The target is Cro, a regulatory protein of Escherichia phage lambda that binds DNA and represses transcription. The site considered here takes in its N-terminal strand, parts of the helices that follow, and a strand and loop further along the chain.

Target sequence: MEQRITLKDYAMRFGQTKTAKDLGVYQSAINKAIHAGRKIFLTINADGSVYAEEVKPFPSNKKTTA

The starting design is a minibinder of 91 residues: SEKEELNFFRSLFRTRYKGAKSPKRAVRTFLNHFDELSESSKNILTDAFIDYAAGEMSAKTVINAIKKEAKSSRLRRILIAAFLEFVKLQQ

A model of the two together, with the target as the first chain:
Amino acid sequence: MEQRITLKDYAMRFGQTKTAKDLGVYQSAINKAIHAGRKIFLTINADGSVYAEEVKPFPSNKKTTA
Amino acid sequence: SEKEELNFFRSLFRTRYKGAKSPKRAVRTFLNHFDELSESSKNILTDAFIDYAAGEMSAKTVINAIKKEAKSSRLRRILIAAFLEFVKLQQ
Repeated sequence: MEQRITLKDYAMRFGQTKTAKDLGVYQSAINKAIHAGRKIFLTINADGSVYAEEVKPFPSNKKTTA
Repeated sequence: SEKEELNFFRSLFRTRYKGAKSPKRAVRTFLNHFDELSESSKNILTDAFIDYAAGEMSAKTVINAIKKEAKSSRLRRILIAAFLEFVKLQQ
């Protein structure tokens, strides 16, 4: 139905500037999030709008390792 | 890769087409993904896709309209791929 895509892949397809515009943030925030490896996923709605969700570990303490 | 990118946009178009209330809405929603296209260009290309579906415009004429309205070669290739997907969906 709707398409789900990682932030990195979305930015690769549409560009960081468009991605930032779609999410209402500065382009630098997109660049930083991608390089930090944040687990951010976008849903592309049928009307073309997008929204983002981030997966974070719980608890949010630094990880020992995976 | 360019192949993976074109496949992504073909799939996006097909998904929009199958989920839309009308072919015109599907085409317009797809074109709205591209800020490079002016509102005038989006109107022109939407009308061209629909005129093709109505048998009032040839595929060659639509492709030429895409080449005129899309300024970058990347966008031209994406929009041509989407139009060819649209053609398949008419069959």

Every structure and outcome here is a computed prediction, and none has been tested by experiment. Each candidate is made from the working design, the best so far, and compared with it. At the outset this is the starting design, which cannot be placed on Cro with confidence.

## Candidate 1: L12Y and D35W

What happens when L12Y in the binder's first helix and D35W in a loop add two aromatic rings?

Result: The candidate comes out level in the prediction, as poor as the start. Neither design has a reliable placement from which to read contacts, and both substitutions are dropped.

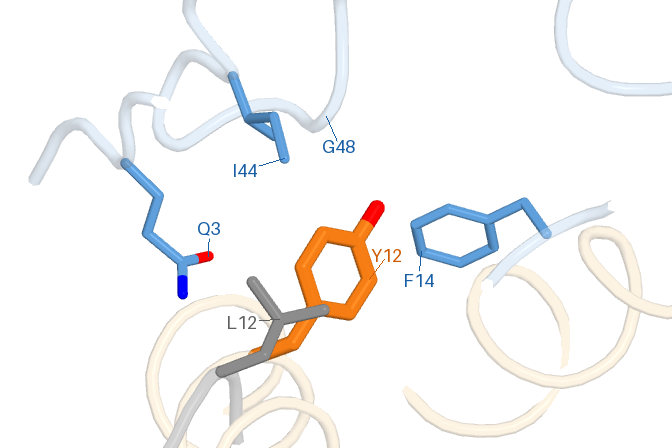
L12Y, with the old side chain in gray, the new one in orange, and target residues Gln3, Phe14, Ile44 and Gly48 in blue. The close-ups each come from a single predicted structure, whose polar contacts are dashed; some don't hold up in repeat predictions, and the text doesn't count them.

## Candidate 2: T29Y

What about a ring in the binder's second helix, through T29Y?

Result: The prediction puts it neither ahead nor behind. The binder's position is as uncertain with a large tyrosine as with a small threonine, so Thr29 stays.

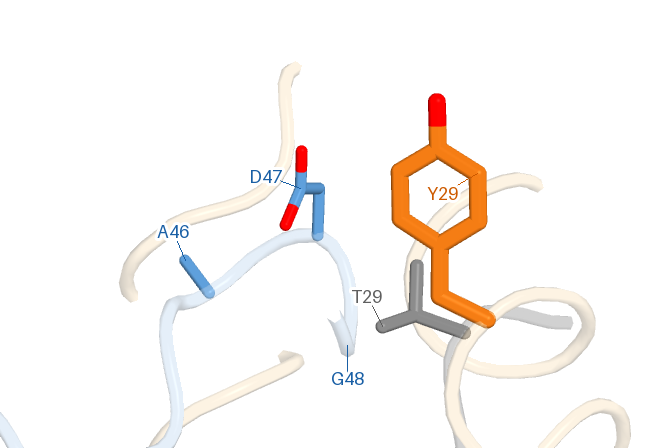
T29Y, shown with target residues Ala46, Asp47 and Gly48.

## Candidate 3: L12Q and R16I

In the first helix, L12Q makes a hydrophobic position polar and R16I makes a charged one hydrophobic. How does the pair fare?

Result: It ties with the starting design in the prediction. There is still no dependable interface to interpret, and the pair is set aside.

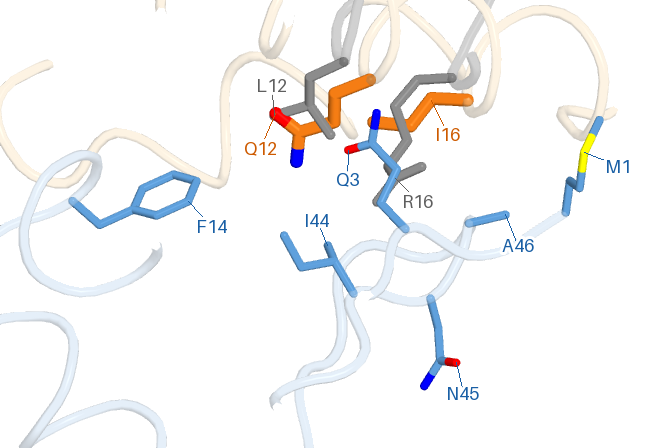
L12Q and R16I, shown with target residues Met1, Gln3, Phe14, Ile44, Asn45 and Ala46.

## Candidate 4: H33R

Does H33R, which puts a long, positively charged side chain in the second helix, change the picture?

Result: The predicted standing is just as poor. The binder finds no settled place on Cro with either residue, and the working design is unchanged.

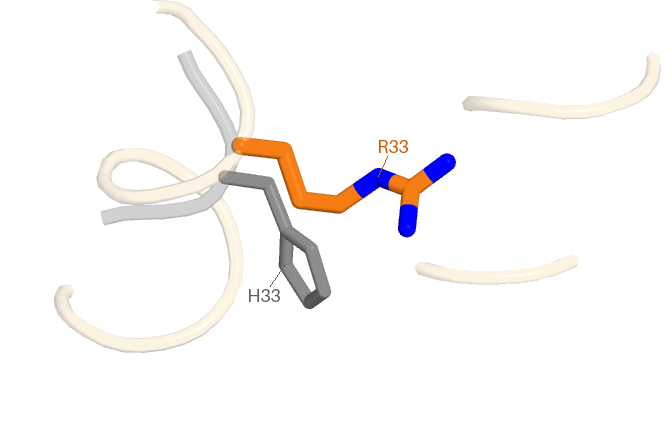
H33R, with the old binder laid onto the new pose and no target residue close enough to draw.

## Candidate 5: R16I

What does R16I do by itself?

Result: This candidate comes out ahead in the prediction and becomes the working design. The binder now has a defined placement, with its Ile16 against target Ala46. A small nonpolar alanine plausibly suits isoleucine better than charged arginine.

The same substitution achieved nothing alongside L12Q. That suggests the gain also depends on binder Leu12, for which polar glutamine is no replacement.

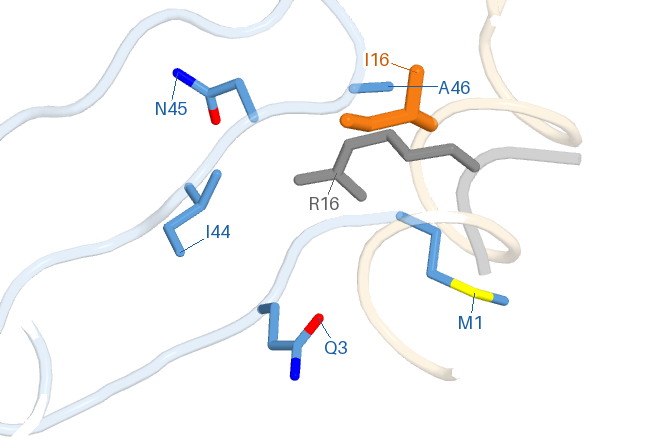
R16I, shown with target residues Met1, Gln3, Ile44, Asn45 and Ala46.

## Candidate 6: F8W

F8W enlarges an aromatic side chain in the first helix. How does Cro take it?

Result: Tryptophan comes out ahead in the prediction and is carried forward. Binder Phe8 lay among target Ile5, Arg13, Phe14 and Ile44. Trp8 keeps these neighbours and also reaches target Gln3, so its broader ring probably covers this largely nonpolar patch more fully. Elsewhere, binder Phe34 meets target Phe14, while binder His33 stops packing against target Lys18.

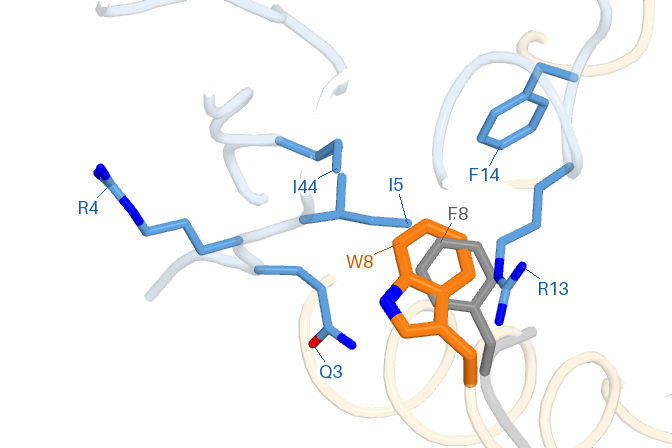
F8W, shown with target residues Gln3, Arg4, Ile5, Arg13, Phe14 and Ile44.

## Candidate 7: T29I and S40N

What follows from combining T29I in the second helix with S40N in the third?

Result: The two designs come out about even in the prediction, and neither substitution is kept. Binder Ile29 rests against target Asp47 just as threonine did, and position 40 makes no lasting contact with Cro as either serine or asparagine.

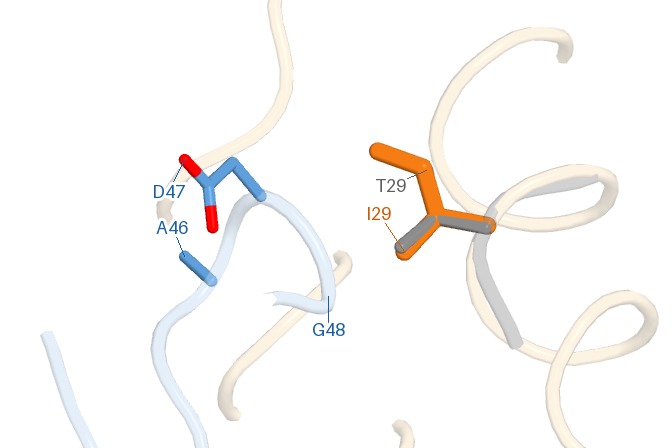
T29I, shown with target residues Ala46, Asp47 and Gly48.

## Candidate 8: H33R

How does H33R fare in a binder that now carries Ile16 and Trp8?

Result: It comes out slightly ahead in the prediction and joins the working design. Binder His33 touched target Phe14 and Gly48 and hydrogen-bonded to target Lys18. Arg33 stays against Phe14, hydrogen-bonds to target Tyr10 and the Gly48 backbone, and forms a salt bridge with target Asp22. Binder Asp35 also gains a salt bridge to target Lys18.

The arginine brings its positive charge close to that same lysine, however, which may explain why the gain is small. Its earlier lack of effect suggests that a substitution can go unnoticed until the binder has a placement to refine.

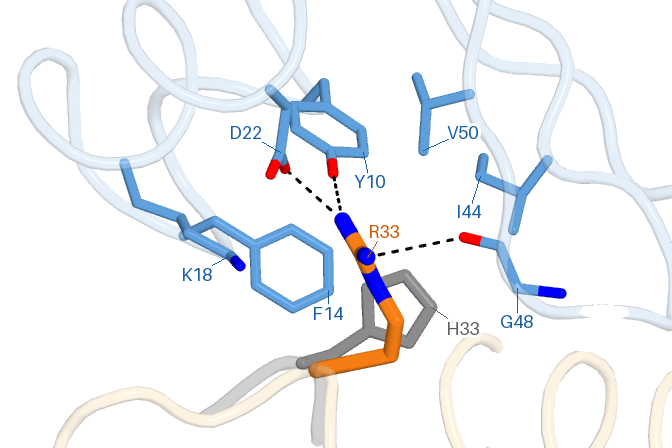
H33R, shown with target residues including Tyr10, Phe14, Lys18, Asp22 and Gly48.

## Candidate 9: W8F and R33L

Suppose W8F restores the smaller ring while R33L trades charge for a nonpolar side chain. Where does the design land?

Result: It falls behind in the prediction and is discarded. Binder Phe8 touches the same residues as Trp8, but Leu33 retains only target Phe14, giving up arginine's hydrogen bonds and salt bridge. Binder Thr15 shifts from target Glu2 and Gln3 to Ala46, and binder Glu5 leaves target Arg13. This candidate alone cannot tell us which substitution is responsible.

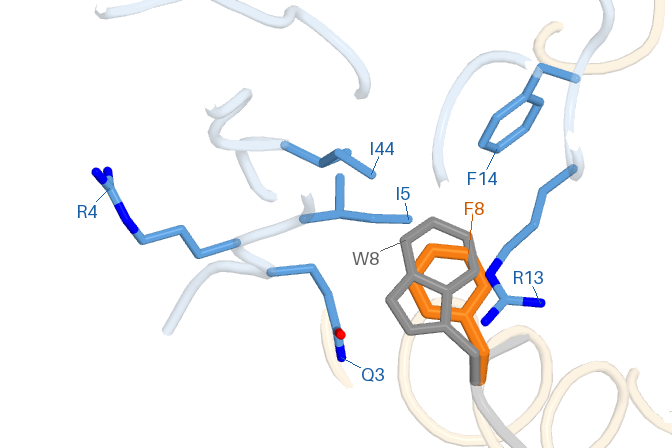
W8F, shown with target residues Gln3, Arg4, Ile5, Arg13, Phe14 and Ile44.

## Candidate 10: T15I

T15I removes a hydroxyl from the first helix and adds nonpolar bulk. Does that matter?

Result: The prediction is essentially level, so Thr15 stays. The binder's threonine touched target Met1 and Glu2 and hydrogen-bonded to Gln3, whereas isoleucine packs against all of these and target Ala46. Binder Ser11 loses its hydrogen bond to Gln3, and binder Leu12 exchanges packing there for a backbone hydrogen bond. Binder Arg33 gains packing with target Gly48, and binder Arg74 bonds to the backbone of target Met12. The gains and losses may simply cancel.

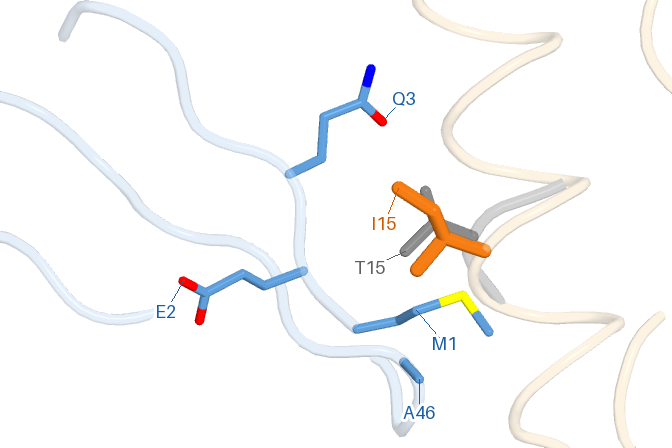
T15I, shown with target residues Met1, Glu2, Gln3 and Ala46.

## Candidate 11: W8F

What does W8F do with binder Arg33 left in place?

Result: The candidate comes out far behind in the prediction, and Trp8 is retained. Phe8 has the same target neighbours and even adds a backbone hydrogen bond to target Gln3. Binder Ser11 and Thr15, though, lose their hydrogen bonds to Gln3. Ser11 now merely touches it, and Thr15 leaves target Glu2 for Ala46 and a bond to the Met1 backbone.

Tryptophan's bulk may fill the patch better and so seat the whole helix. The loss was milder when R33L came too, hinting that leucine softened the setback.

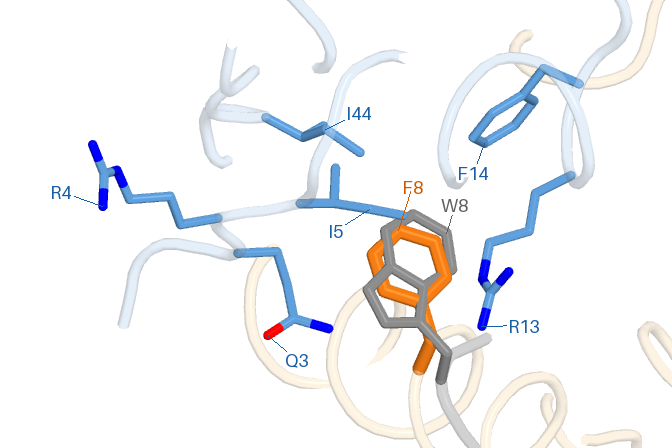
W8F, shown with target residues Gln3, Arg4, Ile5, Arg13, Phe14 and Ile44.

## Candidate 12: R25Q

What is the effect of R25Q, which takes a positive charge from the second helix?

Result: Glutamine puts the design behind in the prediction, so Arg25 remains. Neither side chain makes steady contact with Cro. Target Gln3 loses a hydrogen bond with binder Ser11 and gains one with the backbone of binder Leu12, but the contacts do not explain the decline.

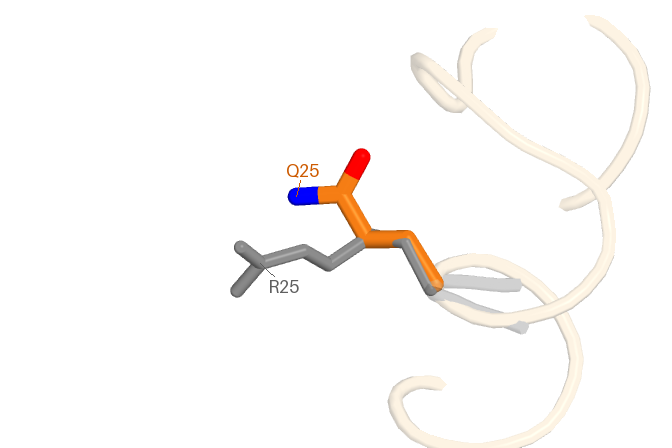
R25Q, with no target residue close enough to draw.

## Candidate 13: E5Y and R33F

E5Y in the first helix and R33F in the second each replace a charge with an aromatic ring. Which way does this go?

Result: The pair comes out ahead in the prediction, and both enter the working design. Binder Tyr5 lies against target Arg13, as glutamate did. Phe33 gives up arginine's polar bonds and packs against target Phe14, Lys18, Ile44 and Gly48. Binder Asp35 loses its salt bridge, and binder Leu12 trades packing against target Gln3 for a backbone hydrogen bond.

Phenylalanine may suit this nonpolar surface while relieving repulsion from target Lys18, and tyrosine may offer Arg13 a broader face. Neither was tried alone, so the credit belongs to the pair.

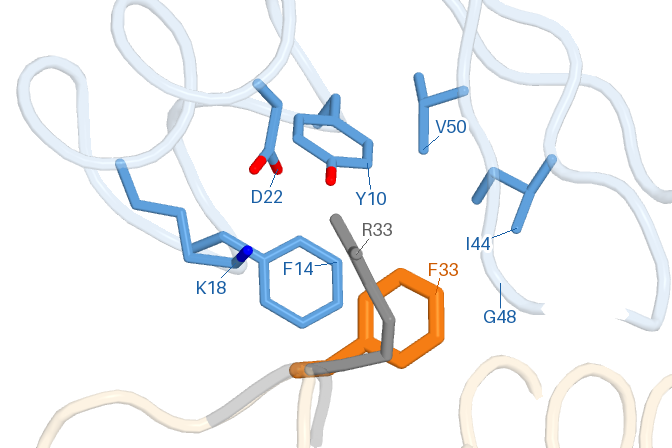
R33F, shown with target residues including Tyr10, Phe14, Lys18, Asp22, Ile44 and Gly48.

## Candidate 14: T29L

How does leucine compare with threonine in the second helix, in T29L?

Result: The prediction places it behind, and Thr29 is kept. Both residues touch target Asp47, but with leucine, binder Trp8 loses its backbone hydrogen bond to target Gln3 and binder Ile16 parts from target Ala46. Isoleucine was tolerated here alongside S40N, so shape may matter more than polarity: threonine and isoleucine branch next to the backbone, leucine further out.

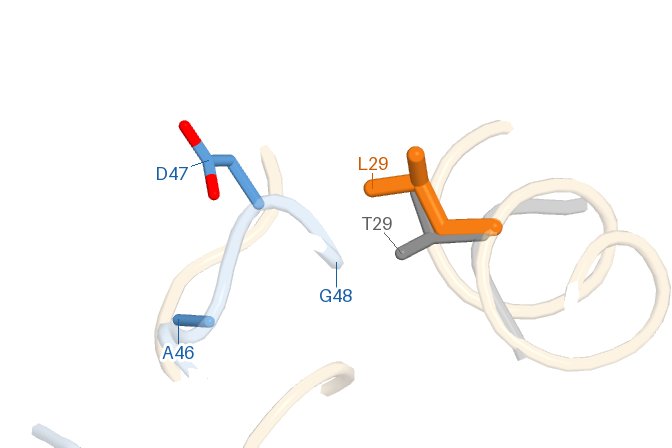
T29L, shown with target residues Ala46, Asp47 and Gly48.

## What Cro wants from a binder

The best design overall is candidate 13, which differs from the start by E5Y, F8W, R16I and H33F. It comes out far ahead of the start in the prediction, with a confidently modelled interface.

Final sequence: SEKEYLNWFRSLFRTIYKGAKSPKRAVRTFLNFFDELSESSKNILTDAFIDYAAGEMSAKTVINAIKKEAKSSRLRRILIAAFLEFVKLQQ

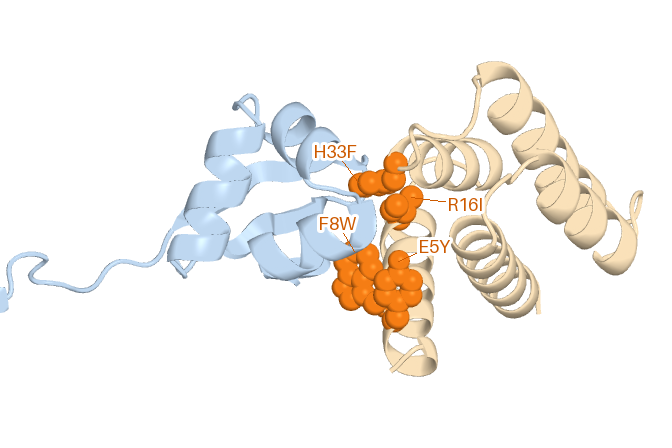
The final complex, with the target in pale blue, the binder in pale orange, and side chains that differ from the start as orange spheres.

The predictions favor a binder that covers the nonpolar patch around target Ile5, Phe14 and Ile44. Tryptophan at binder position 8 is the clearest preference, supported by Phe9, Leu12 and Phe34, with hydrophobic Ile16 against target Ala46. Aromatic Tyr5 and Phe33 are favored together over the charged residues they replace. Around this core, binder Ser11, Thr15 and the first helix's backbone hydrogen-bond to target Gln3, though isoleucine does about as well at position 15. Binder Lys18 touches target Met1, and binder Arg74 bonds to the backbone of target Arg13.

In the binder, the predictions argue against shrinking Trp8 to phenylalanine, and against glutamine at 12, arginine at 16 or leucine at 29. They also favor keeping Arg25 over glutamine, even though it has no steady contact with Cro.